# A nanobody against CPR_1590: side chains at the interface

The starting design is a 119-residue nanobody (VHH) that the modelling cannot place with confidence on its target, the UPF0473 protein CPR_1590 from Clostridium perfringens.

Target sequence: MEEKQIMAFRDEEGNKVEFEVVAKIYLGEKNKKEYIVLSPVEGNGDEADDFVFRVDKVNDSVEYNLVEDDEEFRLVKKEYKKLLY

Starting design: EVQLVESGGGLVQAGGSLRLSCAASGFTVDLWSMYWYRQAPGKQRVVVASISAFGRIRYSNSVKGRFTISRDNAKNTVYLQMNSLKPEDTAVYYCARVKSRSPGSPLHWGQGTQVTVSS

A model of the two together, with the target as the first chain:
């Protein structure tokens, strides 16, 4: 039985939203650019896409920034495909 | 302009098979999660199968093992292969692009294709 990695975020209204971590992706020179691929936890009413967040380290804290740019998204997806082989 | 066109529905006997197609234009299916929904008479529209932008595939329990979702990026088309069809699979089937990779992206639906499974 495989354990799922779950991350929780709060939306703009303060509601807890849980996501399954699907993959961690590293891009760029020396793998400095870190991304996580998240999928909403089962049972969502609306059909949500998978999300890609860039993990940015600012001092001692971590920021999760949504990847909305098609080209950046495509690069993460290309790297993700390599993990499937 | 985003458009989705379903085809391949029809009348089929129980135990039979059909392959539905969803031809997309105005966007690249490879970069989006694509869903098949169905709506039986008098019922709510429900998810049947999905394929995420990252190739993750999910099925409802009622179709798992019988239906297969796939994607042909060269044709910008999503398919639903439906095998071992049962009368309870009778419904209008819809292809959809889910709204959420960019907040505020609209949900887009096709016109639907009728599948009728006779006893």
């Amino acid at each position: 039985m495989e354990e799922k990695q779950i991350m929780a975020f709060r939306d703009e209204e303060g509601n807890k939203v849980e996501f399954e971590v699907v993959a961690k992706i590293y891009l760029g020179e020396k793998n400095k650019k870190e991304y996580i691929v998240l999928s909403p936890v089962e049972g969502n009413g609306d059909e949500a896409d998978d999300f890609v967040f860039r993990v940015d380290k600012v001092n001692d804290s971590v920021e999760y920034n949504l990847v909305e740019d098609d080209e950046e998204f495509r690069l993460v997806k290309k790297e993700y495909k390599k993990l499937l082989y | 302009e985003v458009q989705l066109v379903e085809s391949g529905g029809g009348l089929v006997q129980a135990g039979g098979s059909l392959r539905l197609s969803c031809a997309a234009s105005g966007f690249t299916v490879d970069l989006w999660s694509m869903y098949w929904y169905r709506q039986a008479p008098g019922k709510q529209r429900v998810v049947v199968a999905s394929i995420s932008a990252f190739g993750r595939i999910r099925y409802s329990n009622s179709v798992k093992g019988r239906f297969t979702i796939s994607r042909d990026n060269a044709k910008n088309t999503v398919y639903l292969q439906m095998n071992s069809l049962k009368p309870e699979d009778t419904a209008v089937y819809y292809c959809a692009r889910v709204k959420s990779r960019s907040p505020g992206s609209p949900l887009h639906w096709g016109q639907g294709t009728q599948v009728t499974v006779s006893s």

Every structure here, and every judgment that binding rises, falls or holds, is computed rather than measured. Residues are numbered sequentially along each chain, not by an antibody scheme. Each round mutates the binder in its best version so far, called the baseline.

## CDR2 serines and the CDR3 loop

Round 1, Arg58Ser, has a strongly favorable predicted effect on binding. The binder now settles into a defined position, with Ser58 in CDR2 hydrogen bonding to the backbone of target Asp46, part of an acidic loop running to Asp50. A short side chain may let this loop approach more closely, although there are no reliable starting contacts for comparison. The variant becomes the baseline.

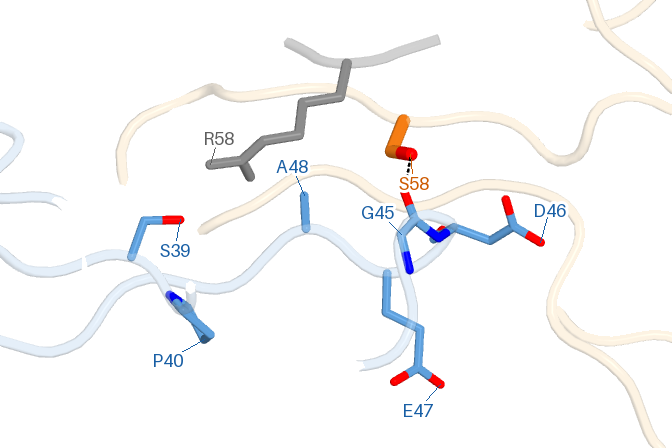
Arg58Ser, with the old side chain gray, the new one orange, and target residues including Gly45, Asp46 and Glu47 blue. In every panel, a dashed line is a polar contact in that particular model; some don't hold up in repeat predictions, and the text doesn't count them.

Under Ser102Ala, in round 2, predicted affinity hardly moves. This CDR3 position gives up its hydrogen bond to target Glu68, and alanine only grazes target Phe51, Leu66 and Glu68. The bond appears dispensable, or is offset by rearrangements elsewhere. Ser102 stays.

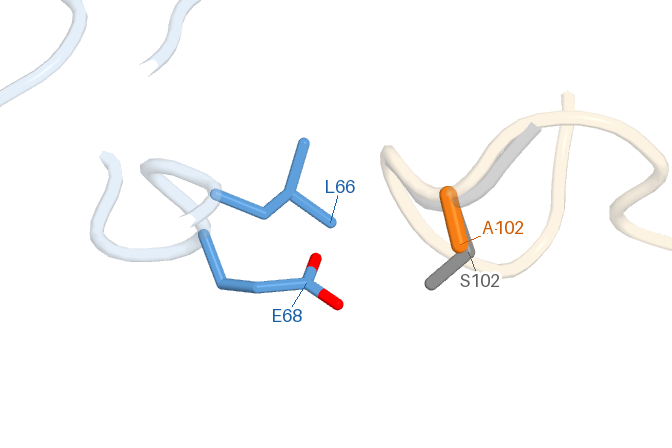
Ser102Ala beside target Leu66 and Glu68.

Benchmarked against the baseline, round 3's Ser58Arg + Pro103Phe ranks about equally for predicted binding. Arg58 exchanges serine's bond for hydrogen bonds to the backbone of target Pro40 and Asn44. In CDR3, Phe103 extends proline's contact with target Phe51 across an aromatic patch that includes Phe9, Phe19 and Phe53. A gain at one site could be masking a cost at the other. Neither mutation is kept.

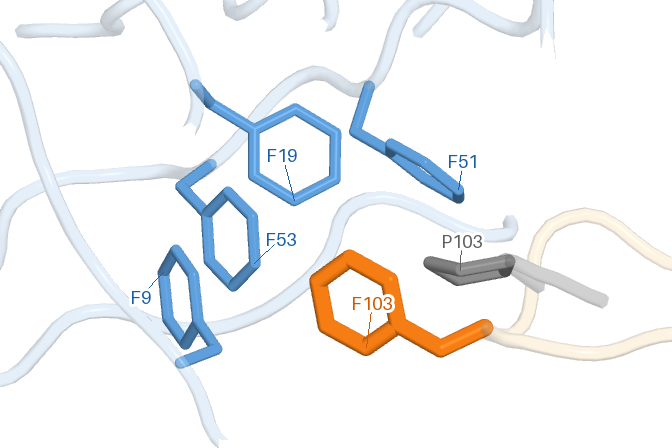
Pro103Phe among target Phe9, Phe19, Phe51 and Phe53.

Introducing Ser50Met in round 4 leaves computed affinity essentially unchanged. Binder Ser50, in CDR2, hydrogen bonds to the backbone of target Asp46 and Ala48 and rests against Glu47 and Ala48. Methionine lacks the hydroxyl and merely brushes that loop, suggesting that these bonds are not essential. The baseline stands.

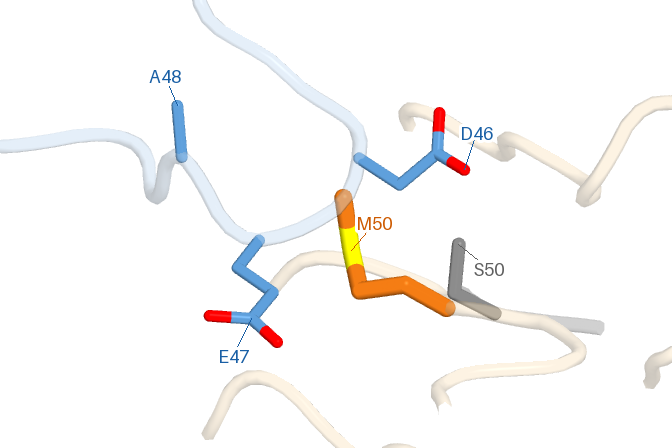
Ser50Met next to target Asp46, Glu47 and Ala48.

For Ser52Tyr, in round 5, the affinity prediction is an improvement over the baseline. This CDR2 position loses its hydrogen bond to target Asp50, but the ring lies against that residue as well as Ala48 and Asp49, which serine already touched. Broader coverage of the loop may explain the gain, along with a new salt bridge from binder Asp30 to target Lys81. Tyr52 is carried forward.

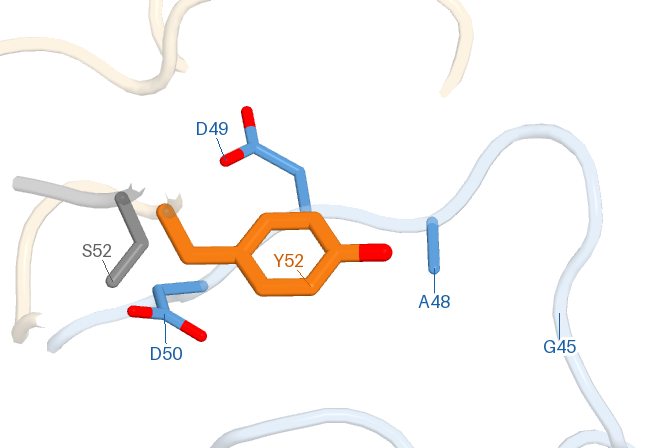
Ser52Tyr with target Gly45, Ala48, Asp49 and Asp50.

## CDR1 and CDR2 between the acidic loop and the helix

If the binder takes on Ser33Ala + Tyr52Ser, as in round 6, its engagement with the target is expected to be impaired. In CDR1, Ser33's hydrogen bond to target Asp49 gives way to packing and a bond from alanine's backbone. Ser52 recovers its bond to target Asp50 at the expense of the ring's packing. The binder shifts and loses contacts with target Glu68 and Lys81. The pair is dropped.

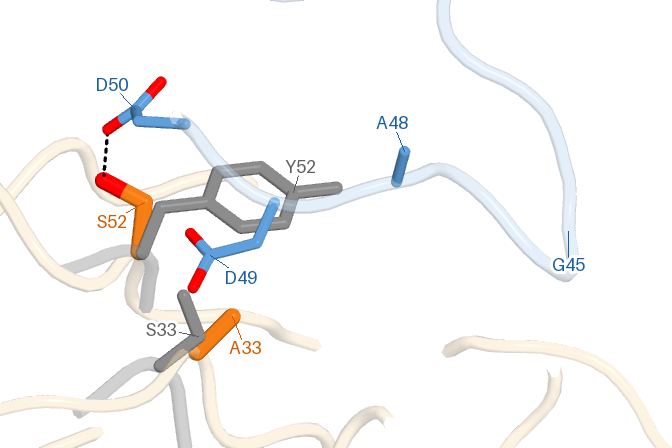
Ser33Ala + Tyr52Ser near target Ala48, Asp49 and Asp50.

Round 7, Phe54Tyr + Arg56Trp, has a strongly unfavorable predicted effect. Phe54, in CDR2, occupies a largely hydrophobic pocket formed by target Val37, Asp50, Val52 and the helix residues Phe73, Lys77 and Tyr80. Tyrosine keeps these contacts, reaches target Val76 and hydrogen bonds to the helix backbone. Trp56 replaces arginine's salt bridge to target Glu20 and bond to the Pro40 backbone with packing against Val22, Asp50 and Tyr80. Burying a hydroxyl or removing a positive charge near an acidic surface could each be costly, but the effects cannot be separated. Both are discarded.

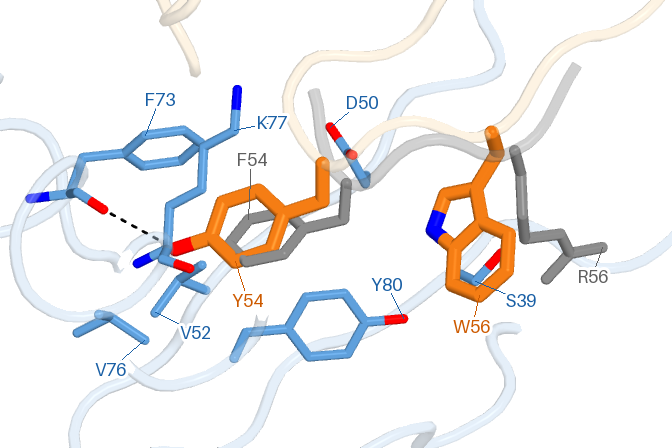
Phe54Tyr + Arg56Trp with target residues including Asp50, Phe73, Lys77 and Tyr80.

Under Ser58Arg alone, in round 8, modelled affinity moves downward. Ser58 has no lasting contact in this baseline, whereas arginine forms a salt bridge with target Asp46. However, binder Tyr52 loses its packing on target Asp49, and binder Ser102 its bond to target Glu68. The long side chain may disturb more than its charge repays in this setting. Ser58 remains.

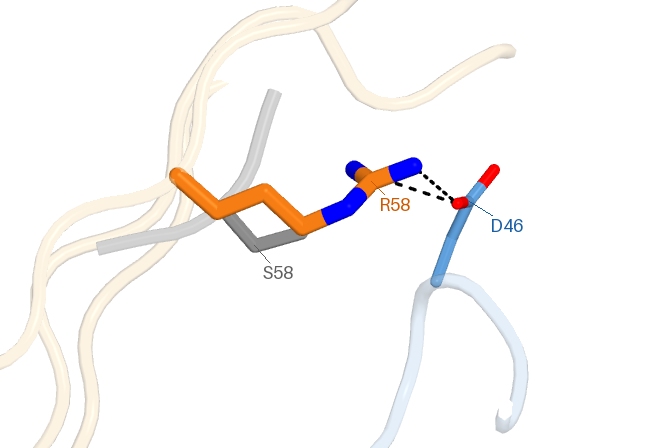
Ser58Arg beside target Asp46.

Compared with the baseline, round 9's Phe54Asn ranks lower for predicted binding. Asparagine abandons the pocket's hydrophobic walls and hydrogen bonds to target Asp50 and the Ala48 backbone. The binder moves, and its Asp30 loses salt bridges to target Lys77 and Lys81. Polar bonds seem a poor substitute for a buried ring, and Phe54 is retained.

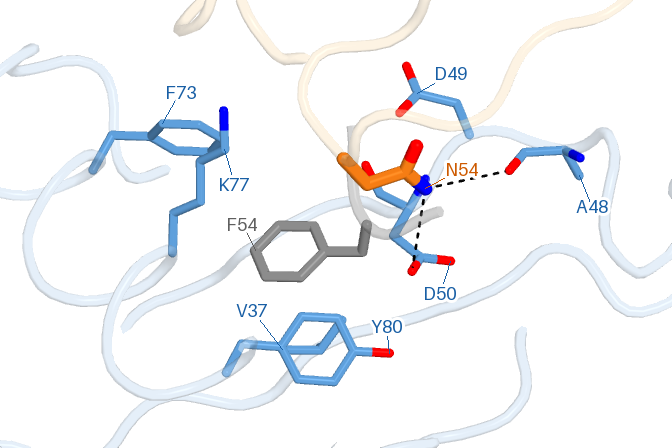
Phe54Asn with target residues including Val37, Ala48, Asp50 and Phe73.

Introducing Ser33Gly + Tyr52Ser in round 10 slightly increases predicted affinity. Gly33 uses its backbone to take over serine's bonding to target Asp49, while Ser52 trades the ring's wider packing for contact with Asp49 and a bond to Asp50. As the pose shifts, binder Ala53 gains a backbone bond to target Asp49, and binder Phe54 reaches target Val76. This variant differs from that of round 6 only by lacking a methyl group at position 33, so glycine's small size or flexibility probably helps seat the loop. It becomes the baseline.

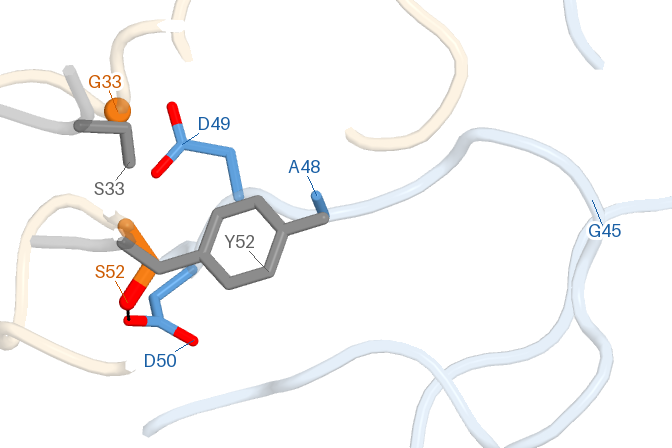
Ser33Gly + Tyr52Ser near target Ala48, Asp49 and Asp50.

For Leu31Trp + Gly33Asn, in round 11, the affinity prediction is a steep decline. In CDR1, Trp31 adds target Phe73 to leucine's helix contacts, Asp70 and Arg74. Asn33 bonds to the backbone of target Asp50 in place of glycine's bond to Asp49. The binder shifts, and its Ala53 and Phe54 lose their backbone bonds to the acidic loop. Crowding from either larger residue is plausible, and neither is kept.

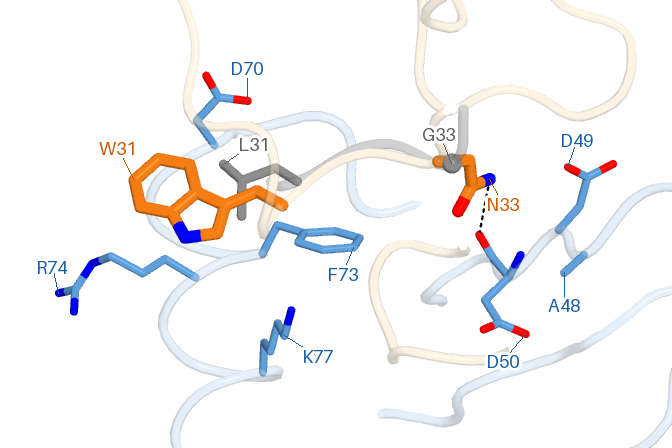
Leu31Trp + Gly33Asn with target residues including Asp49, Asp50, Asp70, Phe73 and Arg74.

## CDR3, the aromatic patch and its borders

If the binder takes on Pro103Trp, in round 12, binding is predicted to weaken. Proline by now contacts target Phe9, Phe19, Phe51 and Phe53. Tryptophan picks up target Val17 but loses Phe9 and Phe53, so the larger ring appears to fit the patch less well. Pro103 stays.

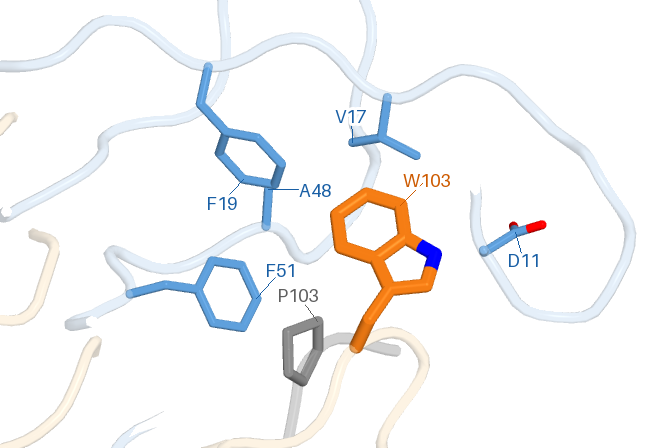
Pro103Trp near target Val17, Phe19 and Phe51, with the old binder laid onto the new pose.

Round 13, Val98Thr + Gly104Asp, is computed to be unfavorable for binding. Val98 leans on target Phe51, a contact that the similarly shaped but more polar threonine does not sustain. Gly104 skims a surface that includes target Asp11, Glu12 and Glu47, where aspartate finds no stable partner. Lost packing, charge repulsion or both may be responsible. The baseline is unchanged.

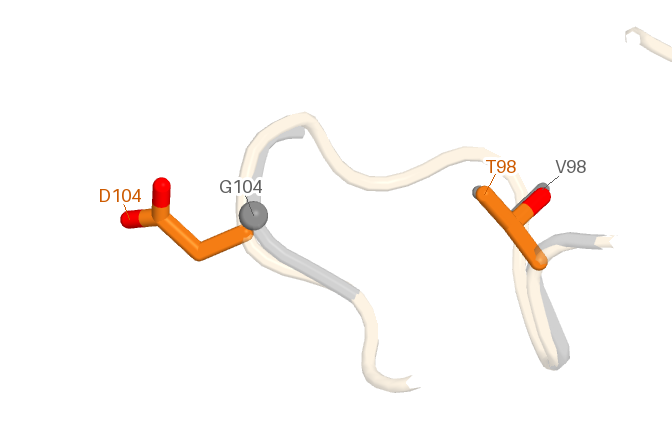
Val98Thr + Gly104Asp, with no target residue close enough to be drawn.

Set against the baseline, round 14's Ala53Lys + Pro106Lys ranks lower for predicted binding. Lys53 in CDR2 keeps alanine's contacts and adds a salt bridge to target Asp49 and a bond to the Asp50 backbone. Lys106 in CDR3 touches target Glu12, as proline does, and adds a backbone bond to it. These gains do not explain the decline, which may instead reflect binder Phe54 losing its bond to target Asp50 and its contact with Val76. Neither lysine is adopted.

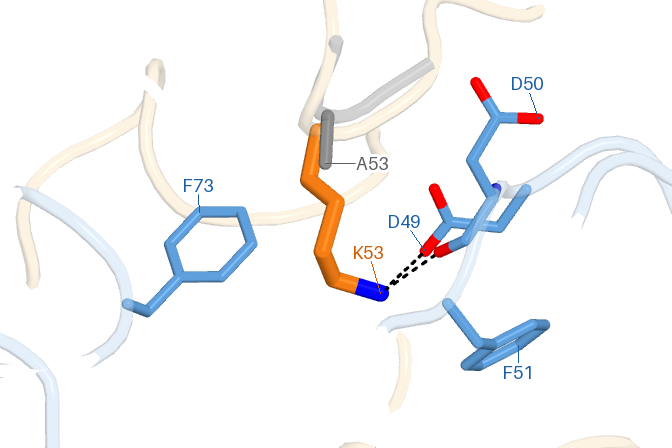
Ala53Lys with target Asp49, Asp50, Phe51 and Phe73.

Introducing Arg101Lys in round 15 leaves modelled affinity about the same. Lysine preserves this CDR3 position's packing against target Glu68 and Phe73, but not the salt bridge to Asp70 or the bond to the Glu68 backbone. A long, positively charged side chain may be sufficient here. The baseline keeps Arg101.

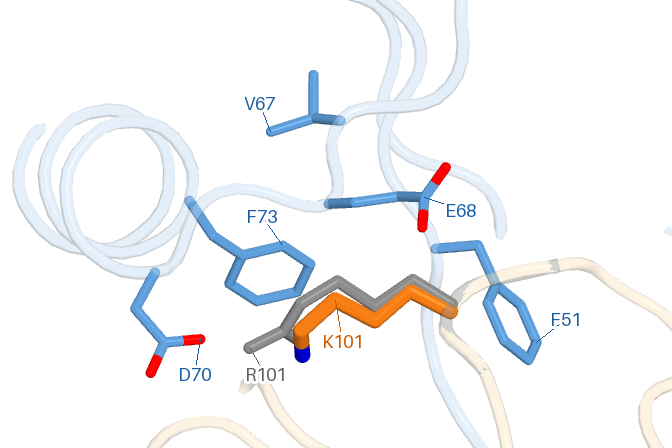
Arg101Lys near target Glu68, Asp70 and Phe73.

## The pocket and its neighboring contacts

For Phe54Asn, tried on the Gly33 baseline in round 16, the affinity prediction is a decline. Asparagine keeps contact with target Asp50 and Tyr80 and bonds through its backbone to Lys81, but loses Val37, Val52, Phe73, Val76 and Lys77. Agreement with round 9 strengthens the inference that the pocket needs nonpolar bulk. Phe54 stays.

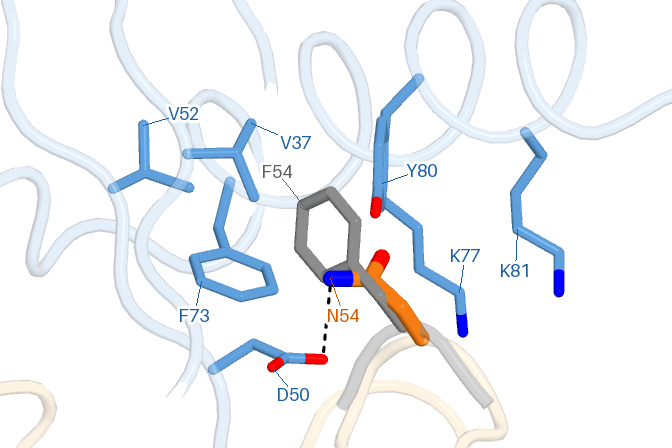
Phe54Asn among target residues including Asp50, Val52, Tyr80 and Lys81.

If the binder takes on Ser52Asn + Pro103Leu, in round 17, its engagement is expected to suffer. Asn52 bonds to the backbone of target Ala48 instead of the Asp50 side chain, and binder Gly33 and Ala53 lose their bonds to target Asp49. Leu103 exchanges target Phe9 and Phe53 for Asp11 and Val17. Either disturbance could account for the result, and the pair is set aside.

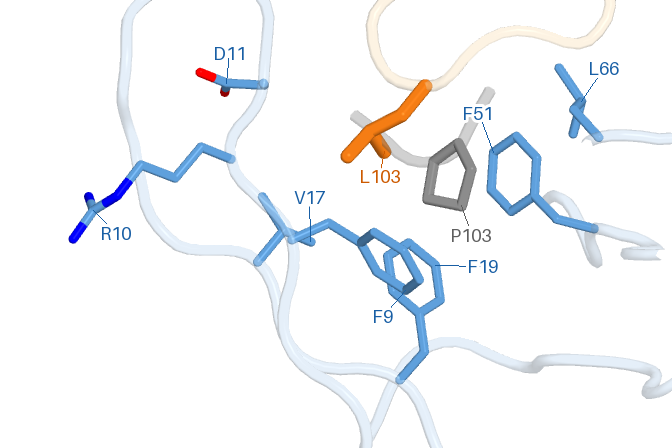
Pro103Leu with target residues including Asp11, Val17, Phe19 and Phe51.

Round 18, Leu31Ser + Tyr35Met, has a strongly unfavorable computed effect. In the baseline, Leu31 lies against target Asp70 and Arg74, while Tyr35 touches target Ala48 and hydrogen bonds to the backbone of Ala48 and Asp49. The variant cannot be placed reliably, so its contacts are unknown. CDR1 may lose its hold on helix and loop together, though neither mutation can be singled out. Both are discarded.

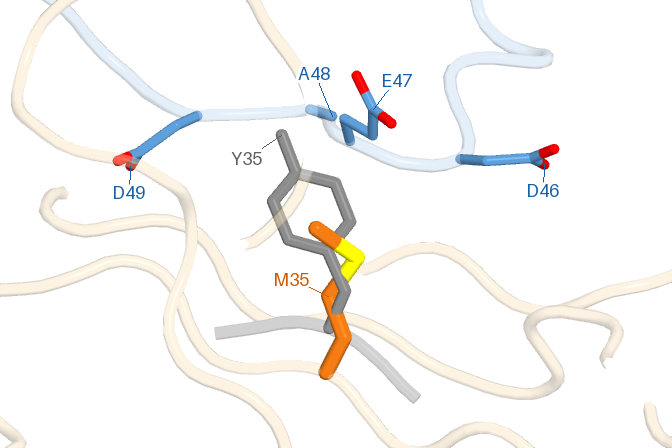
Tyr35Met with target Asp46, Glu47, Ala48 and Asp49.

Under Arg56Thr, in round 19, predicted affinity falls. Arg56 in CDR2 forms a salt bridge with target Asp50 and bonds to the Ala48 backbone, whereas the short, neutral threonine makes no persistent contact. New contacts from the binder's framework to target Gly45 apparently fail to compensate. Arg56 is retained.

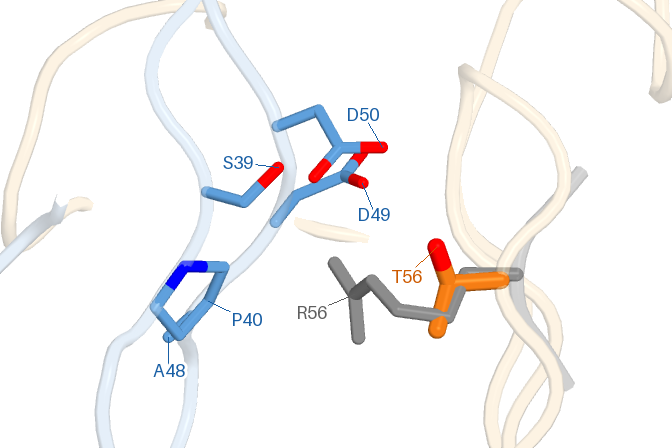
Arg56Thr near target Ala48, Asp49 and Asp50.

## The interface as a whole

The best design is that of round 10, which carries Ser33Gly + Arg58Ser, with position 52 back to its original serine. Its predicted binding is far better than the starting design's, and its interface is modelled with moderate confidence.

Final design: EVQLVESGGGLVQAGGSLRLSCAASGFTVDLWGMYWYRQAPGKQRVVVASISAFGRISYSNSVKGRFTISRDNAKNTVYLQMNSLKPEDTAVYYCARVKSRSPGSPLHWGQGTQVTVSS

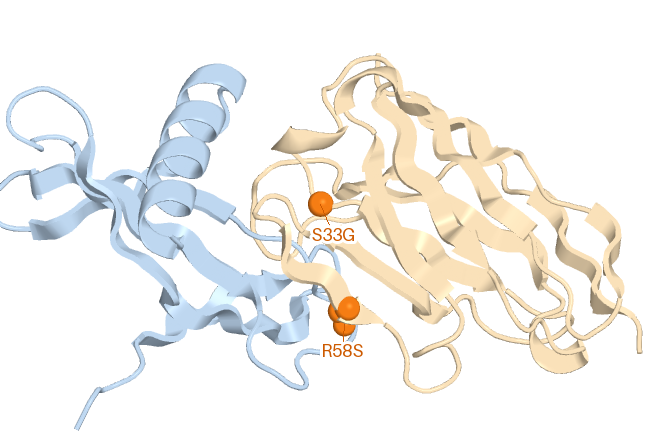
The whole final complex, with the target pale blue, the binder pale orange and side chains that differ from the start as orange spheres.

Along the target's acidic loop, the predictions favor glycine at binder position 33, serine at 58 and a long, positive arginine at 56. Position 52 depends on context: tyrosine helps alongside Ser33, while serine paired with Gly33 does slightly better still. Binder Tyr35 and the framework residues Tyr37 and Val47 also contact this loop, though their separate contributions are untested.

At the target's helix, the predictions favor phenylalanine at binder position 54 to fill the pocket, with Asp30 and Leu31 nearby and either arginine or lysine at 101. The target's aromatic patch is well served by the binder's compact, nonpolar Val98 and Pro103, although phenylalanine at 103 is tolerated in one pairing.

The single changes to avoid are asparagine at 54, threonine at 56, arginine at 58 and tryptophan at 103. Paired mutations also argue against enlarging 31 and 33 together, enlarging 54 and 56 together, or replacing both Leu31 and Tyr35. Overall, the predictions favor a filled pocket and close backbone bonding to the acidic loop over simply adding bulk or salt bridges.